# Antibody substitutions against a nucleotidyltransferase domain protein

The target is a polymerase beta nucleotidyltransferase domain-containing protein from Ignavibacteriota.

Target sequence: MQNKALNIINEINKVLEETYSDFKGIYFFGSQSKNINPIESDYDLALIFSRKIDRKFKNEIIDLIYGFDLKYEVVLDVKIFSESEIKNPITPFRRKIKNEGFFYGV

Starting antibody Fv, with heavy (HC) and light (LC) chains each numbered sequentially: VH: EVQLVESGGGLVQPGGSLRLSCAASGFTVNGFLIHWVRQAPGKGLEWVASIMPIVSFTSYADSVKGRFTISADTSKNTAYLQMNSLRAEDTAVYYCARTASLYDSSTGYYYYAMVYWGQGTLVTVSS VL: DIQMTQSPSSLSASVGDRVTITCRASQSNIRNLAWYQQKPGKAPKLLIYSADILHSGVPSRFSGSRSGTDFTLTISSLQPEDFATYYCQQRSGSPYTFGQGTKVEIK

The two are predicted to dock like this:
């Protein structure tokens, strides 16, 4: 587990907890196996909220997270899910996050 | 509609100070990356500084580090550029710009660029 | 710091011509390369992001490509409204850097 990754995750947790009352935490799931061009991410994160997730909300969160990319000079690949989506992981990808990820709750 | 309006430009002597404002509407400054980009007469674009208040991020070009300070006042939805120790080479039109995330369905990724720009405000530094 | 060198600094072309503008990076780790168009007295306008993705509302005659540290903006059939100065812009390792610009004049 990288100390830099933990510092970033802790700050994201703090900012999102202060900004959104329904934010639940972050899954950190490891993979450079997602070798998709054009961008190779440094860290893969799933952000969990209790609300239903729509495109407008995803865009809002993605704009915010870009600030951390700049601040820490990293590339974050971020997914946004509801609590129910991760509790009932209906896709192989969601099951991978739930089963293999490390959760950092608020 | 996203809008950015710069103000505060004018004529100032070398060594003087000036504060530029970037009034934002259609979004809340706190959660977005805001930039100052300048253009000297007849010259190209030069990035000056960036701020994203919610993550306490600021960054400066080497040419202005120590002389300029970028800040924001969320209650006024406005970003600022405090310019001290002004030099003739700081003469330029100063633009305020905002980064936006850009989703590409073919790759499934978000990308980022300075999508929204203000009209600019002229700063003239002359003796 | 990453240096971005644009070429040519200016060019003249006729309506209908294929125009190519090149931006060369001093290092290979470039991310988020964008192309902007600027008309006299106006703010820049985003054309292309991520080297080759066309921004919404930009005519399809504009395209971008990358080969190593060389980034290219192409206008396949120049139109009168394409008279402008074009800038590349990158972010990598250090803050944002713009190329020096390429002025395109219509004959």

All structures and binding effects described here are computed predictions, not measurements.

## 1. HC L33F+Y112L

HC L33 in CDR-H1 rests against target Y66 and L70, and HC Y112 in CDR-H3 against target I62 and Y66. With both replaced, the design ranks far worse than the parent, here the starting antibody. No reliable binding geometry emerges. Phenylalanine may crowd the surface around target Y66, but neither substitution can be blamed alone.

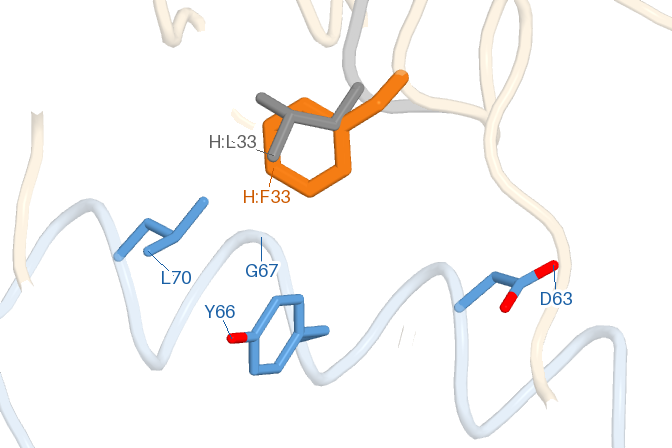
HC L33F, with the old side chain gray, the new one orange, and target D63, Y66, G67 and L70 blue. Each close-up shows one of several predicted models, with close polar atoms joined by dashes; a bond that most other predictions lack is treated as absent in the text.

## 2. HC Y112P

Proline replaces the HC Y112 ring that meets target I62 and Y66. Predicted affinity is essentially unchanged, and the parent stays. Proline keeps the Y66 contact but loses I62, suggesting that an aromatic ring is dispensable here.

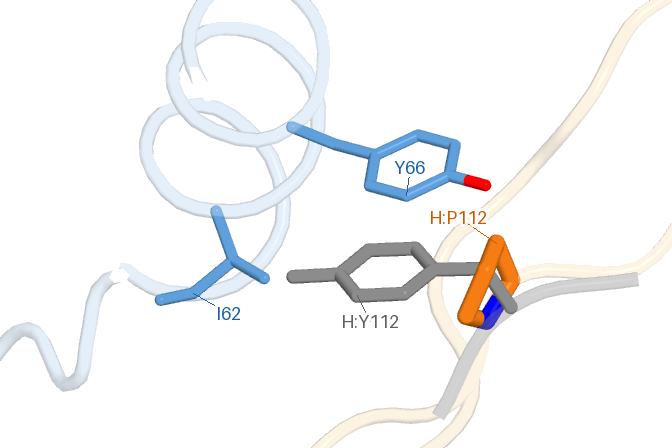
HC Y112P beside target I62 and Y66.

## 3. HC Y110L

HC Y110 in CDR-H3 hydrogen-bonds to target R55 and N59 and lies against I62. The leucine variant is a poorer predicted binder and is dropped. It retains only the I62 contact, and HC Y103 also loses contact with target R55. The missing hydrogen bonds are a likely cause.

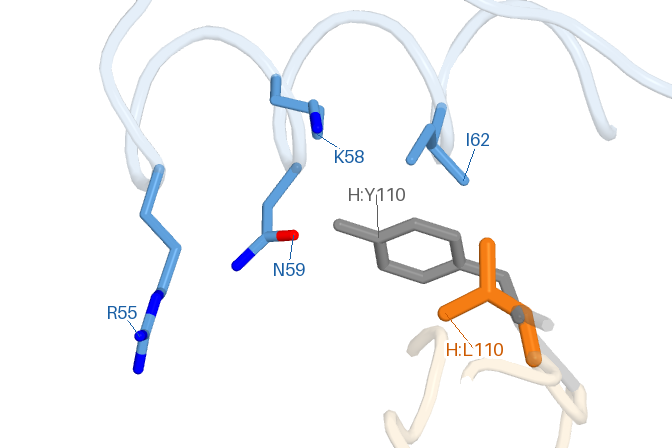
HC Y110L with target R55, K58, N59 and I62.

## 4. HC Y110V

The smaller, branched valine replaces the same tyrosine facing target R55, N59 and I62. Predicted affinity decreases relative to the parent. Like leucine, valine reaches I62 but forms no hydrogen bonds, so nonpolar contact alone appears insufficient.

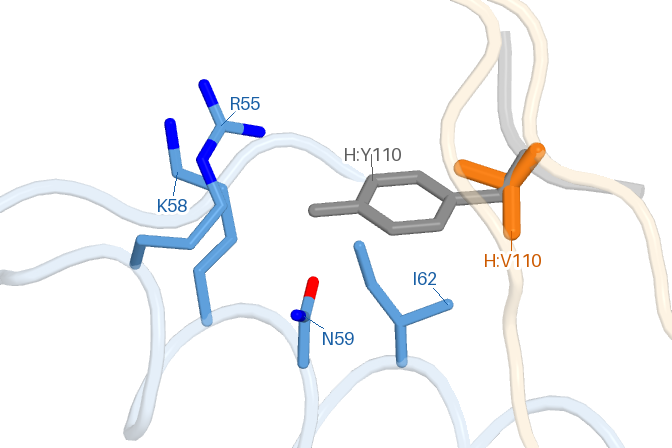
HC Y110V with target R55, K58, N59 and I62.

## 5. HC Y112D

Aspartate takes the place of HC Y112 against target I62 and Y66. The modelled interaction gets much weaker, and the antibody cannot be placed with confidence. Since proline is tolerated, the likely problem is burying a charge against a largely nonpolar surface, rather than losing the ring.

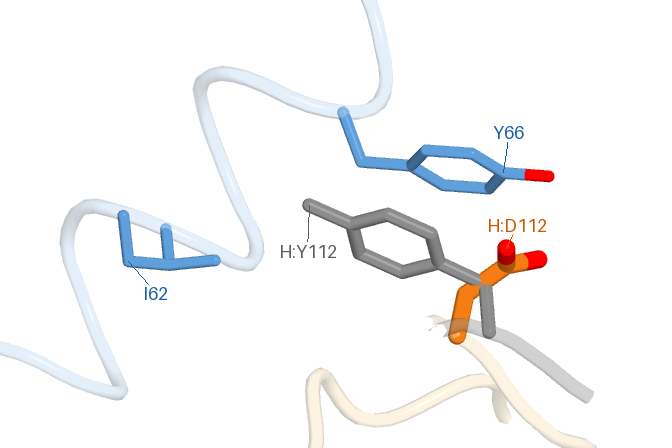
HC Y112D beside target I62 and Y66.

## 6. HC F57I+Y110H

HC F57 in CDR-H2 contacts target L70 and K71, while HC Y110 engages target R55, N59 and I62. The double substitution is expected to reduce affinity sharply, leaving the parent in place. Without a dependable bound structure, the cause is unclear. The sensitivity of HC position 110 makes histidine a suspect, but isoleucine may contribute.

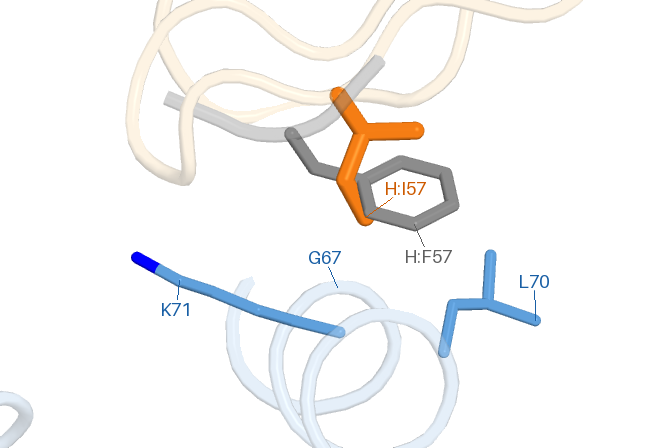
HC F57I near target G67, L70 and K71.

## 7. HC M52Q

HC M52 in CDR-H2 sits against target L64 and G67. With glutamine, similar in length but polar, the design ranks better and becomes the parent. The new residue hydrogen-bonds to the backbone of target D63, L64 and G67. Because G67 has no side chain, it probably leaves this stretch of helix backbone accessible to an amide.

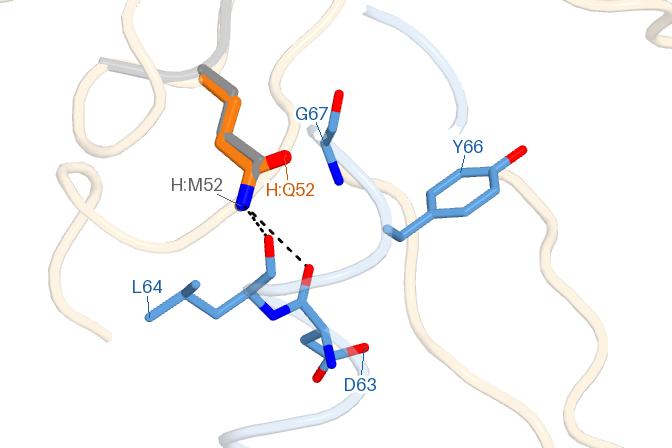
HC M52Q with target D63, L64, Y66 and G67.

## 8. HC G31L

HC G31 in CDR-H1 only grazes target D63 and L64. Predicted affinity increases with leucine, which is carried forward. The side chain extends toward target T19, Y20, E60 and L64. It may add some nonpolar coverage, although such light contacts explain the gain only in part.

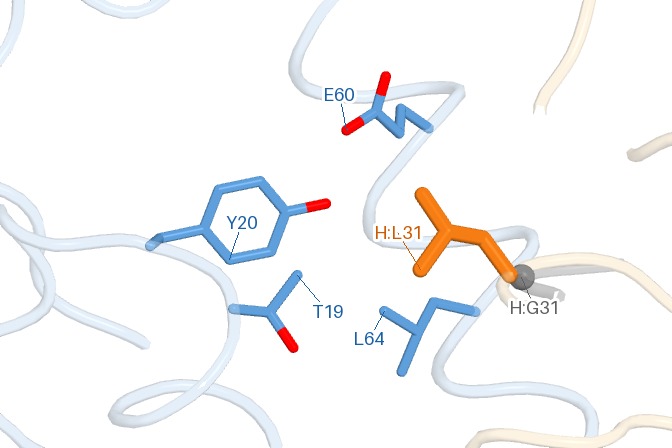
HC G31L among target T19, Y20, E60 and L64.

## 9. HC L31W

Tryptophan replaces the new HC L31, which brushes target T19, Y20, E60 and L64. The design ranks worse, so leucine stays. Tryptophan fits more closely against these residues and hydrogen-bonds to the E60 backbone. HC Y103 gains a hydrogen bond to target R55, and HC Y110 gains packing against target N59. However, the salt bridge between HC R98 and target D63 disappears, a loss that may outweigh the additions.

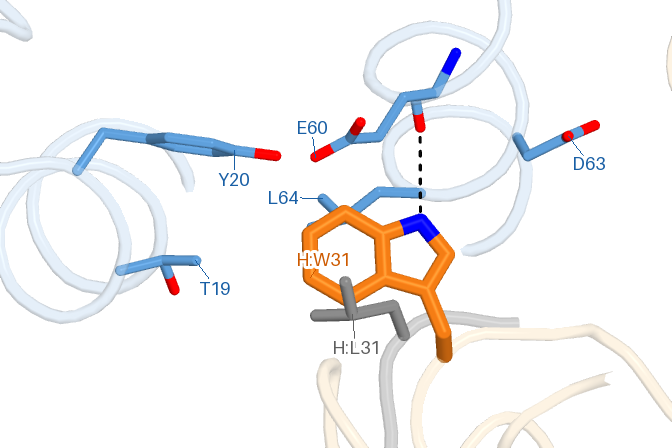
HC L31W among target T19, Y20, E60, D63 and L64.

## 10. HC Y109L

In the parent, HC Y109 in CDR-H3 leans on target P38 and I39. Leucine ranks about the same and is not adopted. It makes no persistent target contact, which suggests that the tyrosine's contacts contribute little.

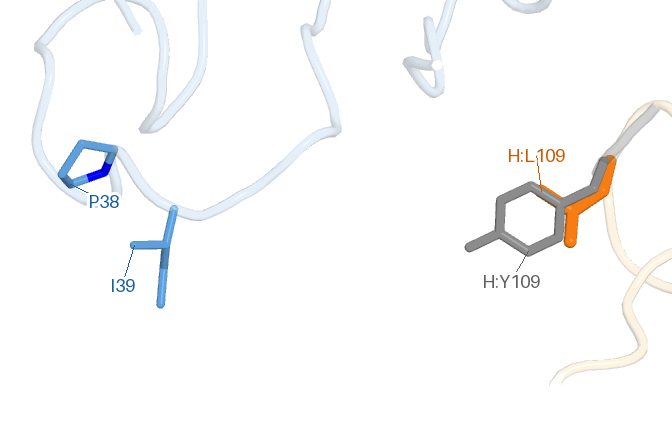
HC Y109L with target P38 and I39.

## 11. HC F57W

This step enlarges the HC F57 ring that covers target L70 and K71. The modelled interaction is about as strong as before, and phenylalanine is retained. Tryptophan preserves those contacts and hydrogen-bonds to the L70 backbone, while HC L31 settles against target E60 and HC Q52 against target G67. The contacts do not explain why no benefit follows.

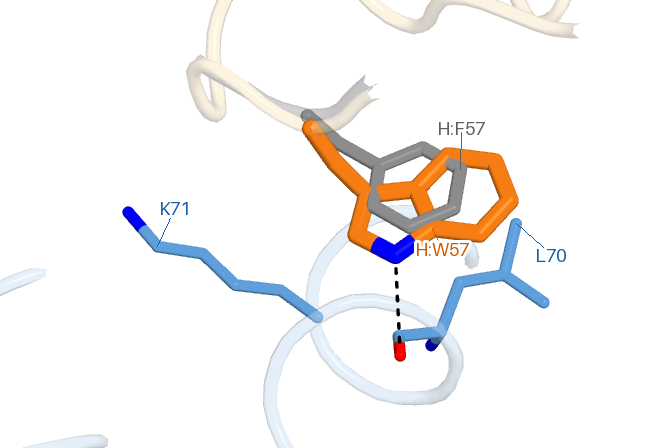
HC F57W beside target L70 and K71.

## 12. HC Y109W

Tryptophan replaces HC Y109 next to target P38 and I39. Predicted affinity holds roughly steady, and the parent is kept. The new ring contacts target D77 instead. Together with the leucine result, this suggests that the position has no essential partner.

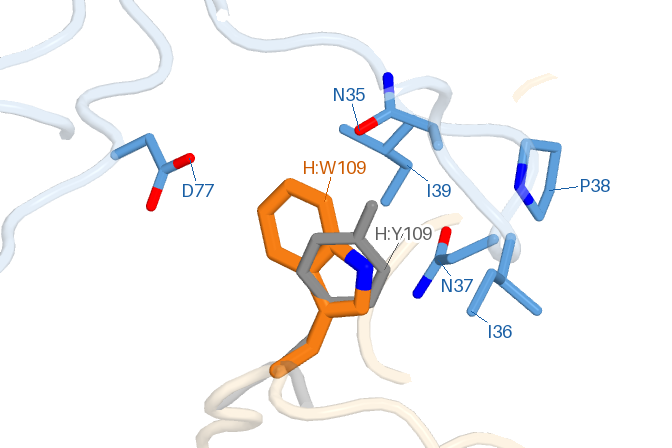
HC Y109W with target N35, I36, N37, P38, I39 and D77.

## 13. HC I54A+Y112F

HC I54 in CDR-H2 contacts target V15 and L64, and HC Y112 contacts target I62 and Y66. The pair is expected to enhance affinity, and both substitutions enter the parent. Alanine only skims V15 and L64, whereas phenylalanine keeps the tyrosine's contacts. HC L31 now sits firmly against target T19 and L64, and HC Y110 against target N59. Alanine may make room for HC L31, and losing the hydroxyl may suit the nonpolar patch at HC position 112, but the two effects cannot be separated.

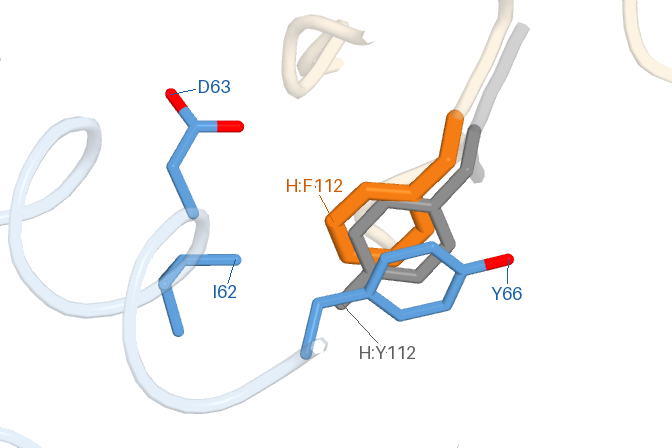
HC Y112F with target I62, D63 and Y66.

## 14. HC S56E+Y103W

HC S56 in CDR-H2 scarcely reaches target K71, while HC Y103 in CDR-H3 lies along target R55. The variant is a comparable predicted binder and is not carried forward. Tryptophan maintains the R55 contact, and glutamate lands near the similarly charged target E11. Both changes may be neutral, or repulsion may offset a gain from the larger ring.

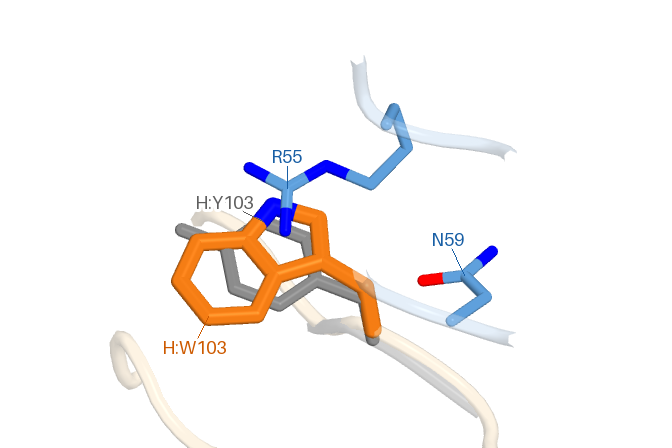
HC Y103W near target R55 and N59.

## 15. HC T99K

Lysine replaces HC T99, a compact CDR-H3 residue touching target Y66. Predicted affinity decreases greatly, and threonine stays. Lysine still contacts Y66, so the contacts alone do not explain the loss. A long, charged side chain is plausibly hard to bury here.

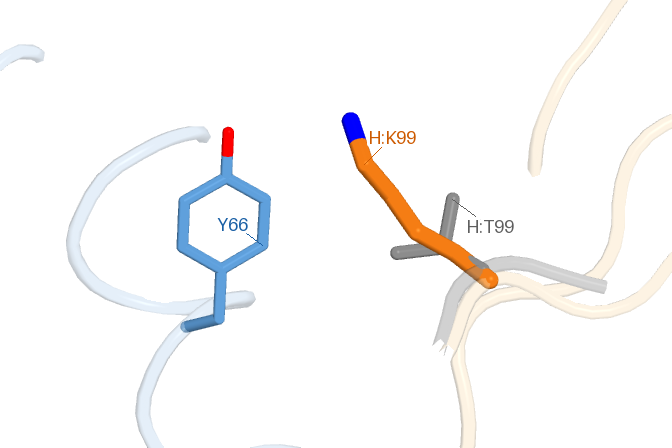
HC T99K beside target Y66.

## The resulting design and the target's preferences

The best design carries HC G31L+M52Q+I54A+Y112F. It ranks far better than the starting antibody and has a confidently predicted interface.

Final sequence: VH: EVQLVESGGGLVQPGGSLRLSCAASGFTVNLFLIHWVRQAPGKGLEWVASIQPAVSFTSYADSVKGRFTISADTSKNTAYLQMNSLRAEDTAVYYCARTASLYDSSTGYYYFAMVYWGQGTLVTVSS VL: DIQMTQSPSSLSASVGDRVTITCRASQSNIRNLAWYQQKPGKAPKLLIYSADILHSGVPSRFSGSRSGTDFTLTISSLQPEDFATYYCQQRSGSPYTFGQGTKVEIK

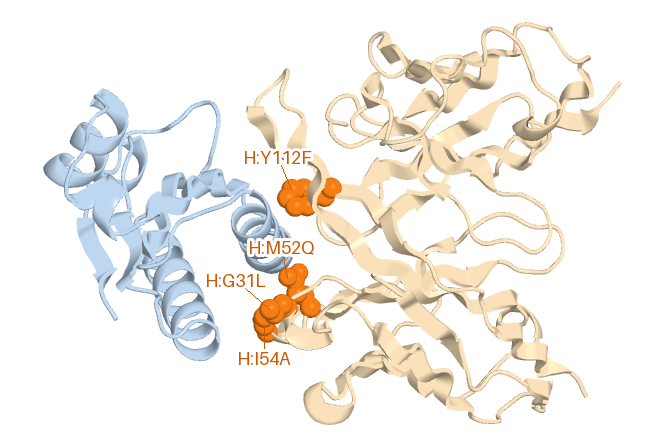
The final complex, with the target pale blue, the binder pale orange and side chains that differ from the start as orange spheres.

The predictions favor a binder that covers the helical target surface from R55 to K71 with uncharged packing residues and well-placed polar groups. HC L33, F57, T99 and F112 line the largely nonpolar patch around target I62, Y66 and L70. HC V55 contacts target G67, F68 and K71, and LC R91 meets target Y66 and L70, though neither binder position is varied.

Among polar contacts, the models favor glutamine at HC 52 for the target backbone and tyrosine at HC 110 for target R55 and N59, while HC R98 and S101 engage target D63. Leucine at HC 31 outranks both glycine and tryptophan, and alanine at HC 54 is favored in combination with phenylalanine at HC 112. HC 109 tolerates leucine or tryptophan, and HC 57 a larger ring.

The predictions argue against lysine at HC 99, aspartate at HC 112, aliphatic residues at HC 110, and the pairs HC L33F+Y112L and HC F57I+Y110H. They also suggest avoiding extra bulk that gains contact at the expense of the salt bridge to target D63.